The target is an anti-sigma factor antagonist from Gammaproteobacteria.

Target sequence: MNLDTQRHEDPAKSLLRVSMIGGLNTDTAPGFEATLNDAIAEDWQMVLLDMQALDYVSSAGLRVIFKAAKQLKSAGRSLAVANRQPQIEKVFQILQALPDMAVFSNDAELDEYLDAMQAKVRHHDNP

Starting nanobody binder, numbered sequentially along the chain: QVQLVESGGGSVQAGGSLRLSCAASGRTSSLKAMAWFRQAPGKERENVAVIIFDRDFTYYAESVKGRFTISRDNAKNTVYLQMNSLKPEDTAVYYCAALDKKGPISLRPENYDYWGQGTQVTVSS

Here is the predicted structure of the unmutated complex.
């Protein structure tokens, strides 16, 4: 089992999308943790894990994700997950694994959230 | 039980375009994804692009991102690679490959179940 990642940067929305291709298990978790640590060291308000091509996740893999979500939240930033396949959703549900991250069913839902967040930033000039 | 046939290769000057086609036949309903790989002389076969059939997902190698587009005609069981802004370093034999539904999604050539014979693309400066 292998895991490959691809980055897509959206500086206008301060978003880093990380597409996950393959499976996240005990063997692939260390490499993915390094990828997430690199993303956290950069200055993104949201790191989005796009799980559309992710076929498998283990509990070891989820612990890596939860650690990153907690780290970003403590810095006033966000880890988000989008496009989970049904079998991945079930693993998250069994582990009660959503408390520190935003979850989007599709890109349209994500885009609505990001547009609303940008509108809020523009209006903060009036406190 | 699945056969893949590439077409559309050839010679072109740098900056030009080519469109590769891969027609799949046989038990094509067993496939979850198709991909393009390429192999230049003296180099290992590398992934160029992947399209996953049951979801709206495509992948591109960094070296071709923004220049190449993978697409599918589901009615014809055909996958295309539109190659724009071609460079001499794109010169290679291009292979179509397919993944069976039972296999894991992958960018690695060793995980692909079916392969075409390849088509030569030559980009001159």
């Amino acid at each position: 089992m292998n895991l490959d990642t691809q980055r897509h940067e959206d500086p206008a929305k301060s978003l880093l999308r990380v597409s996950m291709i393959g499976g996240l298990n005990t063997d692939t978790a260390p490499g993915f943790e390094a990828t997430l640590n690199d993303a956290i060291a950069e200055d993104w308000q949201m790191v989005l894990l796009d799980m559309q091509a992710l076929d498998y996740v283990s509990s070891a893999g989820l612990r890596v994700i939860f650690k990153a979500a907690k780290q970003l939240k403590s810095a006033g930033r966000s880890l988000a997950v989008a496009n989970r396949q049904p079998q991945i959703e079930k693993v998250f549900q069994i582990l009660q694994a959503l408390p520190d991250m935003a979850v989007f069913s599709n890109d349209a839902e994500l885009d609505e959230y990001l547009d609303a967040m940008q509108a809020k930033v523009r209006h903060h000039d009036n406190p | 039980q699945v056969q893949l046939v590439e077409s559309g290769g050839g010679s072109v000057q740098a900056g030009g375009s080519l469109r590769l086609s891969c027609a799949a036949s046989g038990r094509t309903s067993s496939l979850k994804a198709m991909a393009w790989f390429r192999q230049a002389p003296g180099k290992e076969r590398e992934n160029v692009a992947v399209i996953i059939f049951d979801r709206d997902f495509t992948y591109y190698a960094e070296s071709v991102k923004g220049r190449f587009t993978i697409s599918r005609d589901n009615a014809k069981n055909t996958v295309y690679l539109q190659m724009n802004s071609l460079k001499p370093e794109d010169t290679a034999v291009y292979y179509c490959a397919a993944l069976d539904k039972k296999g894991p999604i992958s960018l690695r050539p060793e995980n692909y179940d079916y392969w075409g014979q390849g088509t030569q693309v030559t980009v001159s400066s």

All structures and effects described here are computed, and none was measured by experiment.

## Mutant 1: I105P

Q: Suppose I105P were introduced into the binder's CDR3. What would happen to its predicted binding?

A: It would likely improve greatly, and this mutant becomes the running best. I105 packs against target A53 and D55 and makes a backbone hydrogen bond to D55. Proline, which has no backbone NH, keeps only the packing on D55. Binder P104 now reaches target G22, while binder F57 leaves target I21. With contacts being lost, the benefit may come from proline stiffening the loop in a shape that fits.

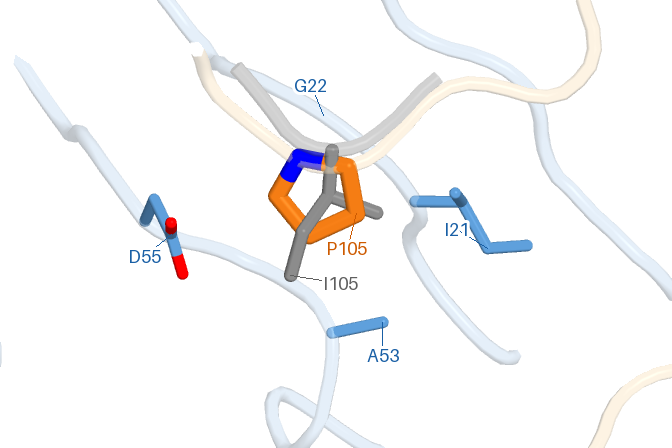
I105P near target I21, G22, A53 and D55, with the old side chain gray, the new one orange and target residues blue. Each close-up shows one of several predicted models, with close polar atoms joined by dashes; the text goes by what most predictions agree on, which may be fewer bonds.

## Mutant 2: S106D

Q: In predicted binding, is S106D an improvement or a regression over the running best?

A: A large regression. S106 in CDR3 only grazes target I21. Aspartate forms a hydrogen bond to target N2, but binder I52 loses its packing on target A53, and binder R55 and E62 lose hydrogen bonds to target Q85 and Q6. A negative charge may sit poorly near hydrophobic I21, shifting the binder.

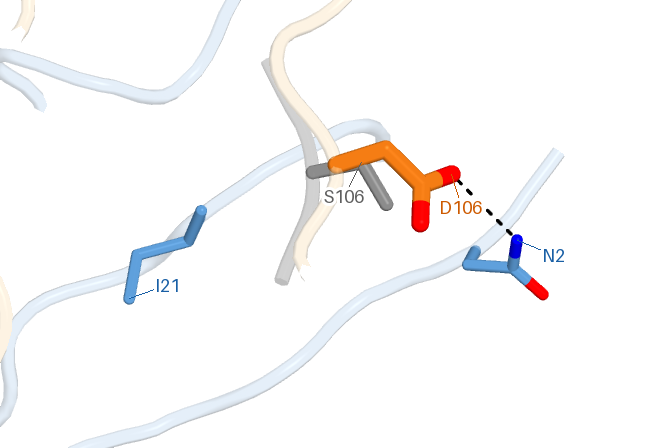
S106D with target N2 and I21.

## Mutant 3: K32R

Q: Should I expect K32R to leave binding intact, or change it?

A: Expect a change, much for the worse. Both lysine and arginine at this CDR1 position form a salt bridge with target D55. Elsewhere, binder F57 regains target I21, but binder Y59 leaves it, and binder E62 loses its hydrogen bond to target Q6. The bulkier arginine may keep the charge pair at the cost of the wider fit.

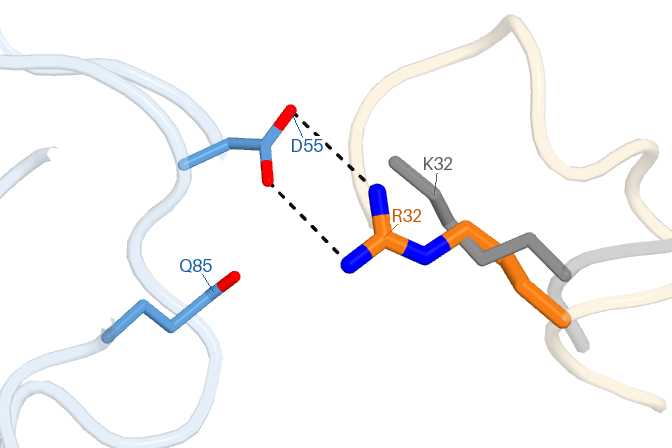
K32R with target D55 and Q85.

## Mutant 4: F57H/P105I/S106M

Q: Suppose F57H/P105I/S106M were present. Would the binder be predicted to bind more poorly?

A: Yes, far more poorly, with no reliable placement on the target. The mutant makes the CDR2 ring lying on target Q52 and A53 more polar, undoes the helpful proline and lengthens the side chain near target I21. Their separate effects cannot be told apart.

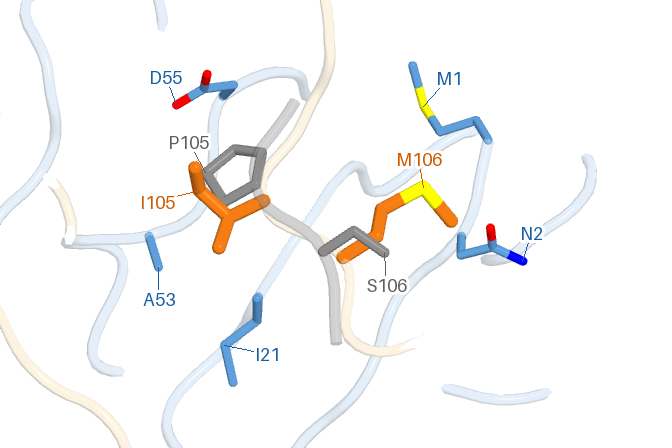
P105I/S106M laid onto the earlier design's pose, with target M1, N2, I21, A53 and D55.

## Mutant 5: R55Q/S106G/R108Q

Q: Does R55Q/S106G/R108Q lose predicted affinity for the target?

A: Yes, a great deal, and its binding position becomes uncertain. In the running best, binder R55 in CDR2 pairs with target D55, and binder R108 in CDR3 pairs with target D4. Neutral glutamines can form neither salt bridge, and glycine may loosen CDR3. Any of these could contribute.

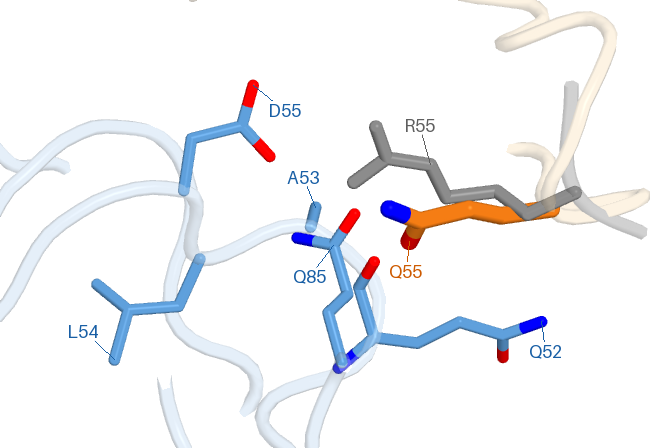
R55Q laid onto the earlier design's pose, with target Q52, A53, L54, D55 and Q85.

## Mutant 6: P105S

Q: How would you characterise the impact of P105S on the modelled bound state?

A: It is plainly destabilised. Serine replaces proline's packing on target D55 with backbone and side-chain hydrogen bonds to that residue. However, binder P104 leaves target G22, and binder Y59 and E62 lose contacts with target I21 and Q6. This suggests that proline's hold on the loop's shape matters more than added hydrogen bonds.

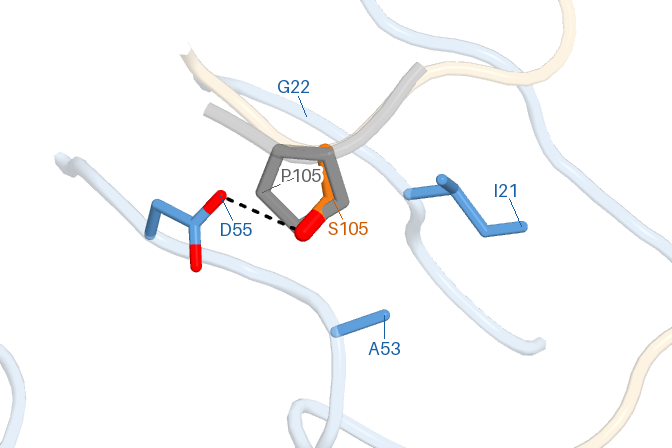
P105S with target I21, G22, A53 and D55.

## Mutant 7: F57G

Q: Suppose F57G were introduced. What would happen to predicted binding?

A: It would probably weaken sharply. The phenyl ring covers target Q52 and A53, whereas glycine only brushes Q52. Binder Y59 and P105 pick up packing on A53, but binder D56 loses its backbone hydrogen bond to Q52, and binder Y59 and E62 lose contact with target Q6. The neighbours apparently cannot make up for the missing ring.

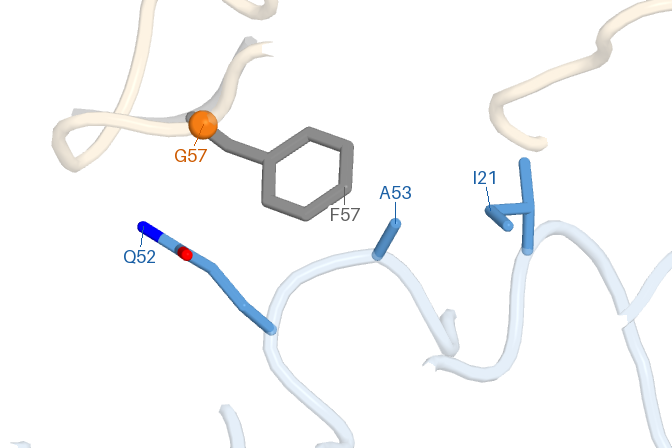
F57G with target I21, Q52 and A53.

## Mutant 8: R108D

Q: Is R108D a predicted improvement or regression over the running best?

A: A steep regression, leaving no dependable model of the complex. Binder R108 rests against target N2 and forms a salt bridge with target D4. Aspartate is shorter and carries the same charge as D4, so attraction probably turns into repulsion.

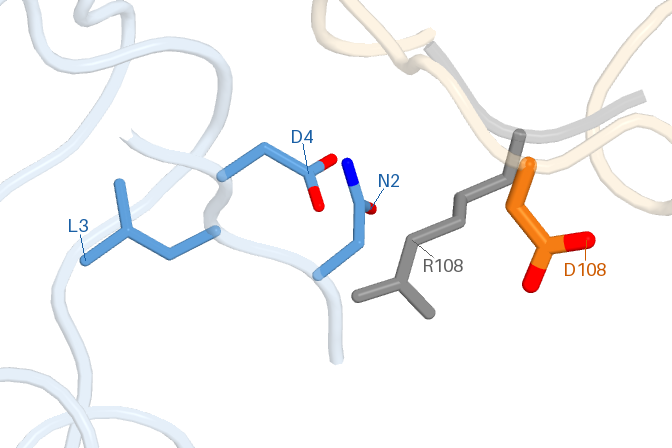
R108D with target N2, L3 and D4.

## Mutant 9: K32G/F57H/P104R

Q: Should I expect K32G/F57H/P104R to preserve binding, or alter it?

A: Expect it to be much worse, with no clear docking position. Mutations in all three CDRs remove the lysine paired with target D55, alter the ring on target Q52 and A53, and put a long, charged side chain where proline meets target G22. None can be singled out.

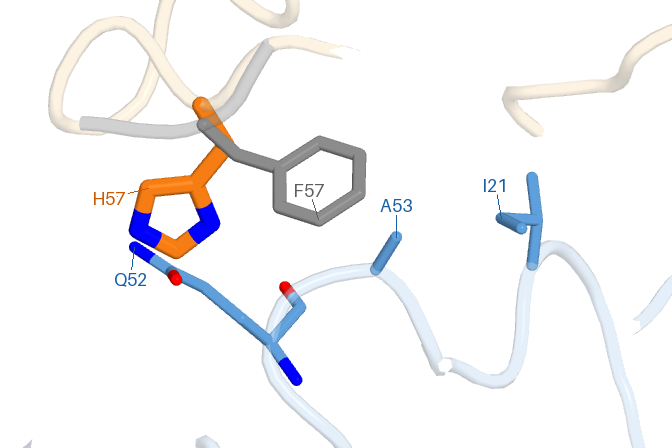
F57H laid onto the earlier design's pose, with target I21, Q52 and A53.

## Mutant 10: A33G/P105I/S106N

Q: With A33G/P105I/S106N present, would this be a poorer binder in the predictions?

A: Yes, a much poorer one, which cannot be placed with confidence. Binder A33 in CDR1 has no lasting target contact, and S106 only skims target I21. Reversing the proline beside target D55 plausibly costs something, but the other mutations could also disturb the loops.

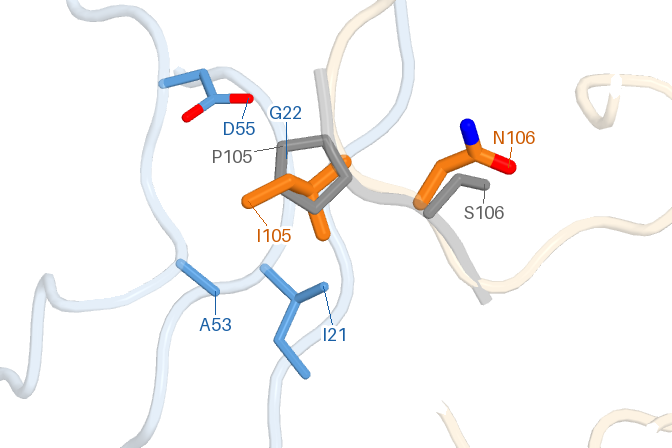
P105I/S106N with target I21, G22, A53 and D55.

## Mutant 11: R55Q

Q: Does R55Q on its own lose predicted affinity?

A: Yes, heavily, and no trustworthy bound arrangement emerges. Besides its salt bridge to target D55, binder R55 packs along target Q52 and hydrogen bonds to the Q52 backbone and to target Q85. Glutamine can donate hydrogen bonds, but probably lacks the reach and charge for this network. This mutation alone is enough to produce a setback like that of mutant 5.

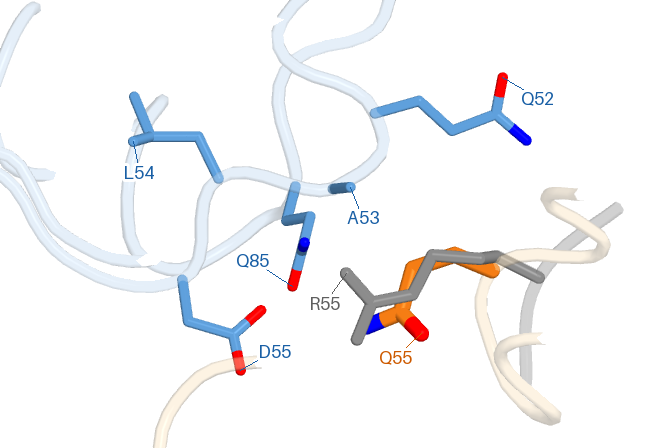
R55Q with target Q52, A53, L54, D55 and Q85.

## Mutant 12: F57W/P104L/P105R

Q: How would you describe the effect of F57W/P104L/P105R on the computed bound state?

A: It is strongly destabilised, and its geometry is unresolved. Tryptophan enlarges the ring over target Q52 and A53, while CDR3 gives up the prolines touching target G22 and D55. Crowding or a looser loop could be responsible. Offering D55 another arginine does not rescue the combination.

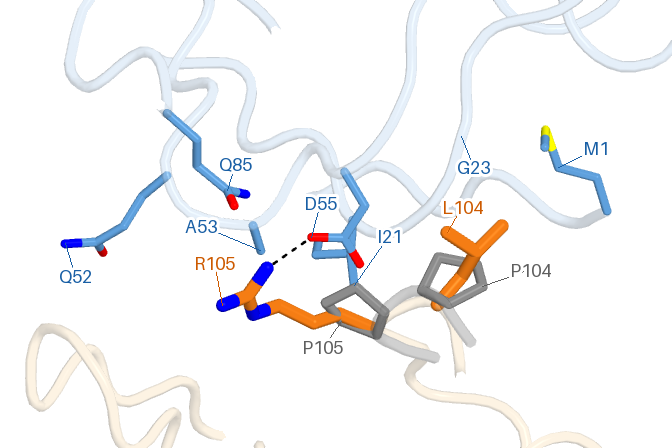
P104L/P105R with target M1, I21, G23, Q52, A53, D55 and Q85.

## Mutant 13: P105Y

Q: Suppose P105Y were introduced. How would predicted binding respond?

A: It would likely fall a long way, and the binder finds no convincing position. Tyrosine frees the backbone and puts a large ring where compact proline meets target D55. Since isoleucine and serine also trail proline here, the site seems to favor rigidity, with bulk perhaps an added penalty.

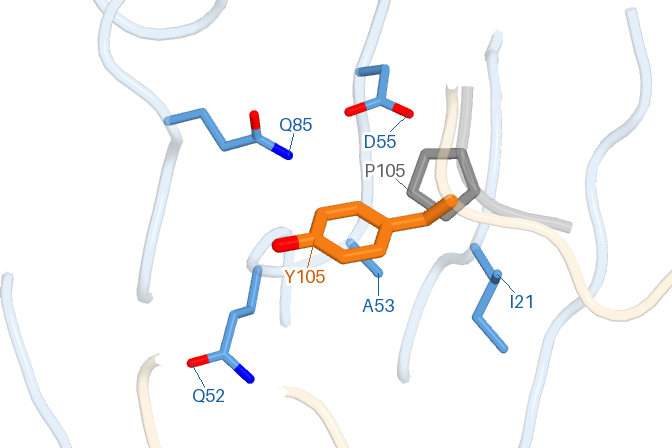
P105Y with target I21, Q52, A53, D55 and Q85.

## Mutant 14: D54S/P105R/L107F

Q: In modelled binding, is D54S/P105R/L107F a step up or down from the running best?

A: A long step down, with the placement left in doubt. Binder D54 in CDR2 makes no persistent target contact, P105 lies on target D55, and L107 in CDR3 lies on target D4 and I21. Losing the proline is a reasonable suspect, though phenylalanine might also crowd those two strand residues.

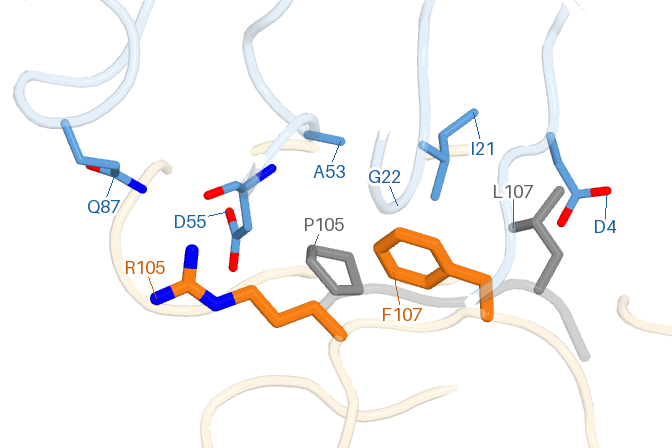
P105R/L107F laid onto the earlier design's pose, with target D4, I21, G22, A53, D55 and Q87.

## Mutant 15: L107I

Q: Should I expect L107I to leave binding as it is, or change it?

A: Expect a clear change for the better, making this the running best, with I105P retained. Isoleucine packs on target D4 and I21 just as leucine does, while binder R55 switches from hydrogen bonding with target Q85 to packing against it. These contacts do not explain the gain. Branching closer to the backbone may give a snugger fit.

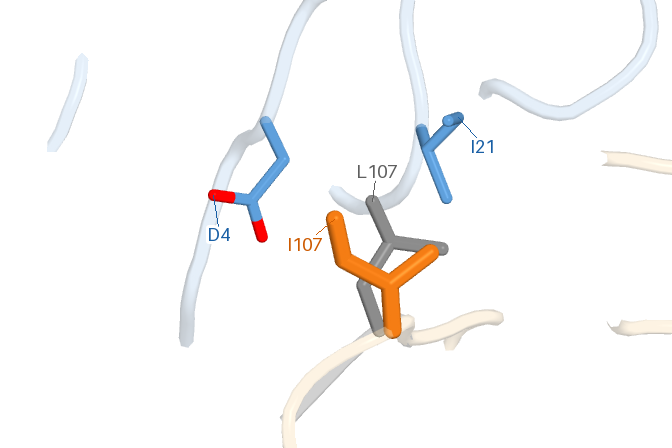
L107I with target D4 and I21.

## Mutant 16: L99I/S106N/I107L

Q: Suppose L99I/S106N/I107L were present. Would predicted binding be poorer?

A: Yes, far poorer, with no well-defined complex. The mutant restores leucine against target D4 and I21, enlarges residue 106 near I21, and alters binder L99, a CDR3 residue without a stable target contact. Earlier designs dock well with L107, so L99I or S106N probably contributes.

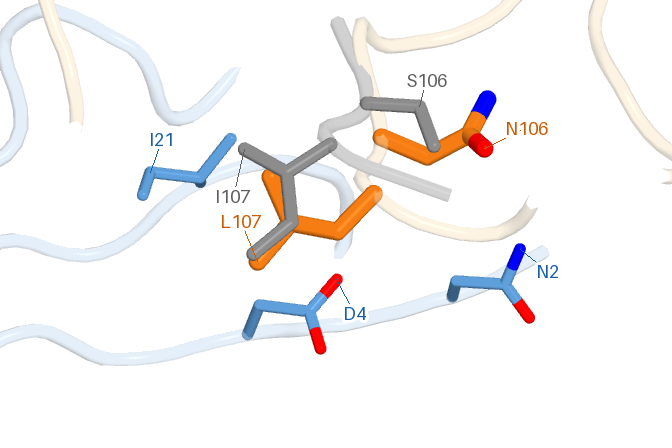
S106N/I107L with target N2, D4 and I21.

## Mutant 17: A33S/F57Y/P104T

Q: Does A33S/F57Y/P104T lose predicted affinity for the target?

A: No, it plainly gains, and all three mutations are carried forward. Binder S33, like alanine, makes no consistent target contact. Y57 keeps an aromatic ring on target Q52 and A53, and T104 keeps the packing on target G22. Binder residues 57 and 59 leave target I21, which binder P105 now touches. The gain cannot be assigned to any one mutation.

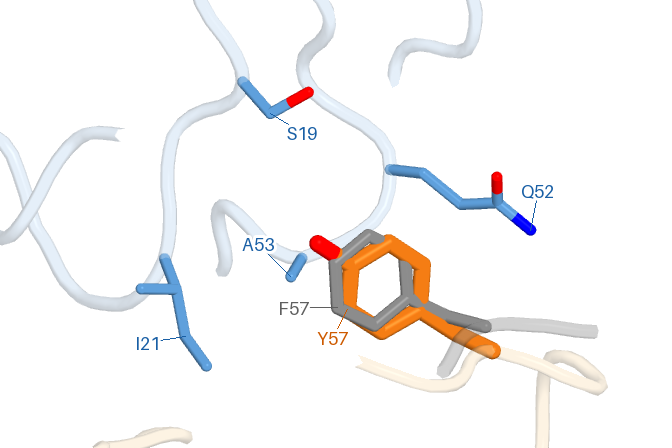
F57Y with target S19, I21, Q52 and A53.

## The final design

The best design overall carries A33S/F57Y/P104T/I105P/L107I. It has a confidently modelled interface and is predicted to bind far better than the start.

Final sequence: QVQLVESGGGSVQAGGSLRLSCAASGRTSSLKSMAWFRQAPGKERENVAVIIFDRDYTYYAESVKGRFTISRDNAKNTVYLQMNSLKPEDTAVYYCAALDKKGTPSIRPENYDYWGQGTQVTVSS

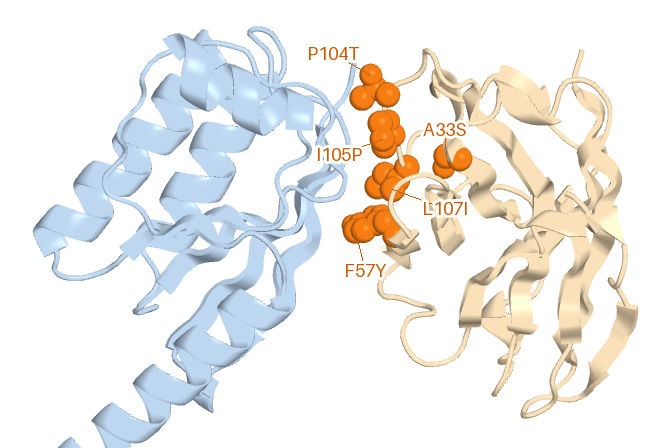
The whole final complex, with the target pale blue, the binder pale orange and side chains that differ from the start as orange spheres.

## What this target wants

The predictions favor positive charges facing the target's aspartates: binder K32 and R55 at D55, and binder R108 at D4. Over target Q52 and A53, they favor phenylalanine or tyrosine at binder position 57, with binder I52 also covering A53.

In CDR3, they favor rigid proline at 105 against target I21 and D55, small serine at 106, and isoleucine at 107 against target D4 and I21. Proline or threonine at 104 can cover target G22. Binder Y59, Y60 and E62 hold target Q6, and binder N111 hydrogen bonds to target N2, though these positions go untested.

The predictions argue against neutralising binder R55, reversing the charge at 108, enlarging K32 to arginine, removing the ring at 57, placing aspartate at 106 or replacing proline at 105. Here, a new hydrogen bond is not expected to pay for disturbing the surrounding fit.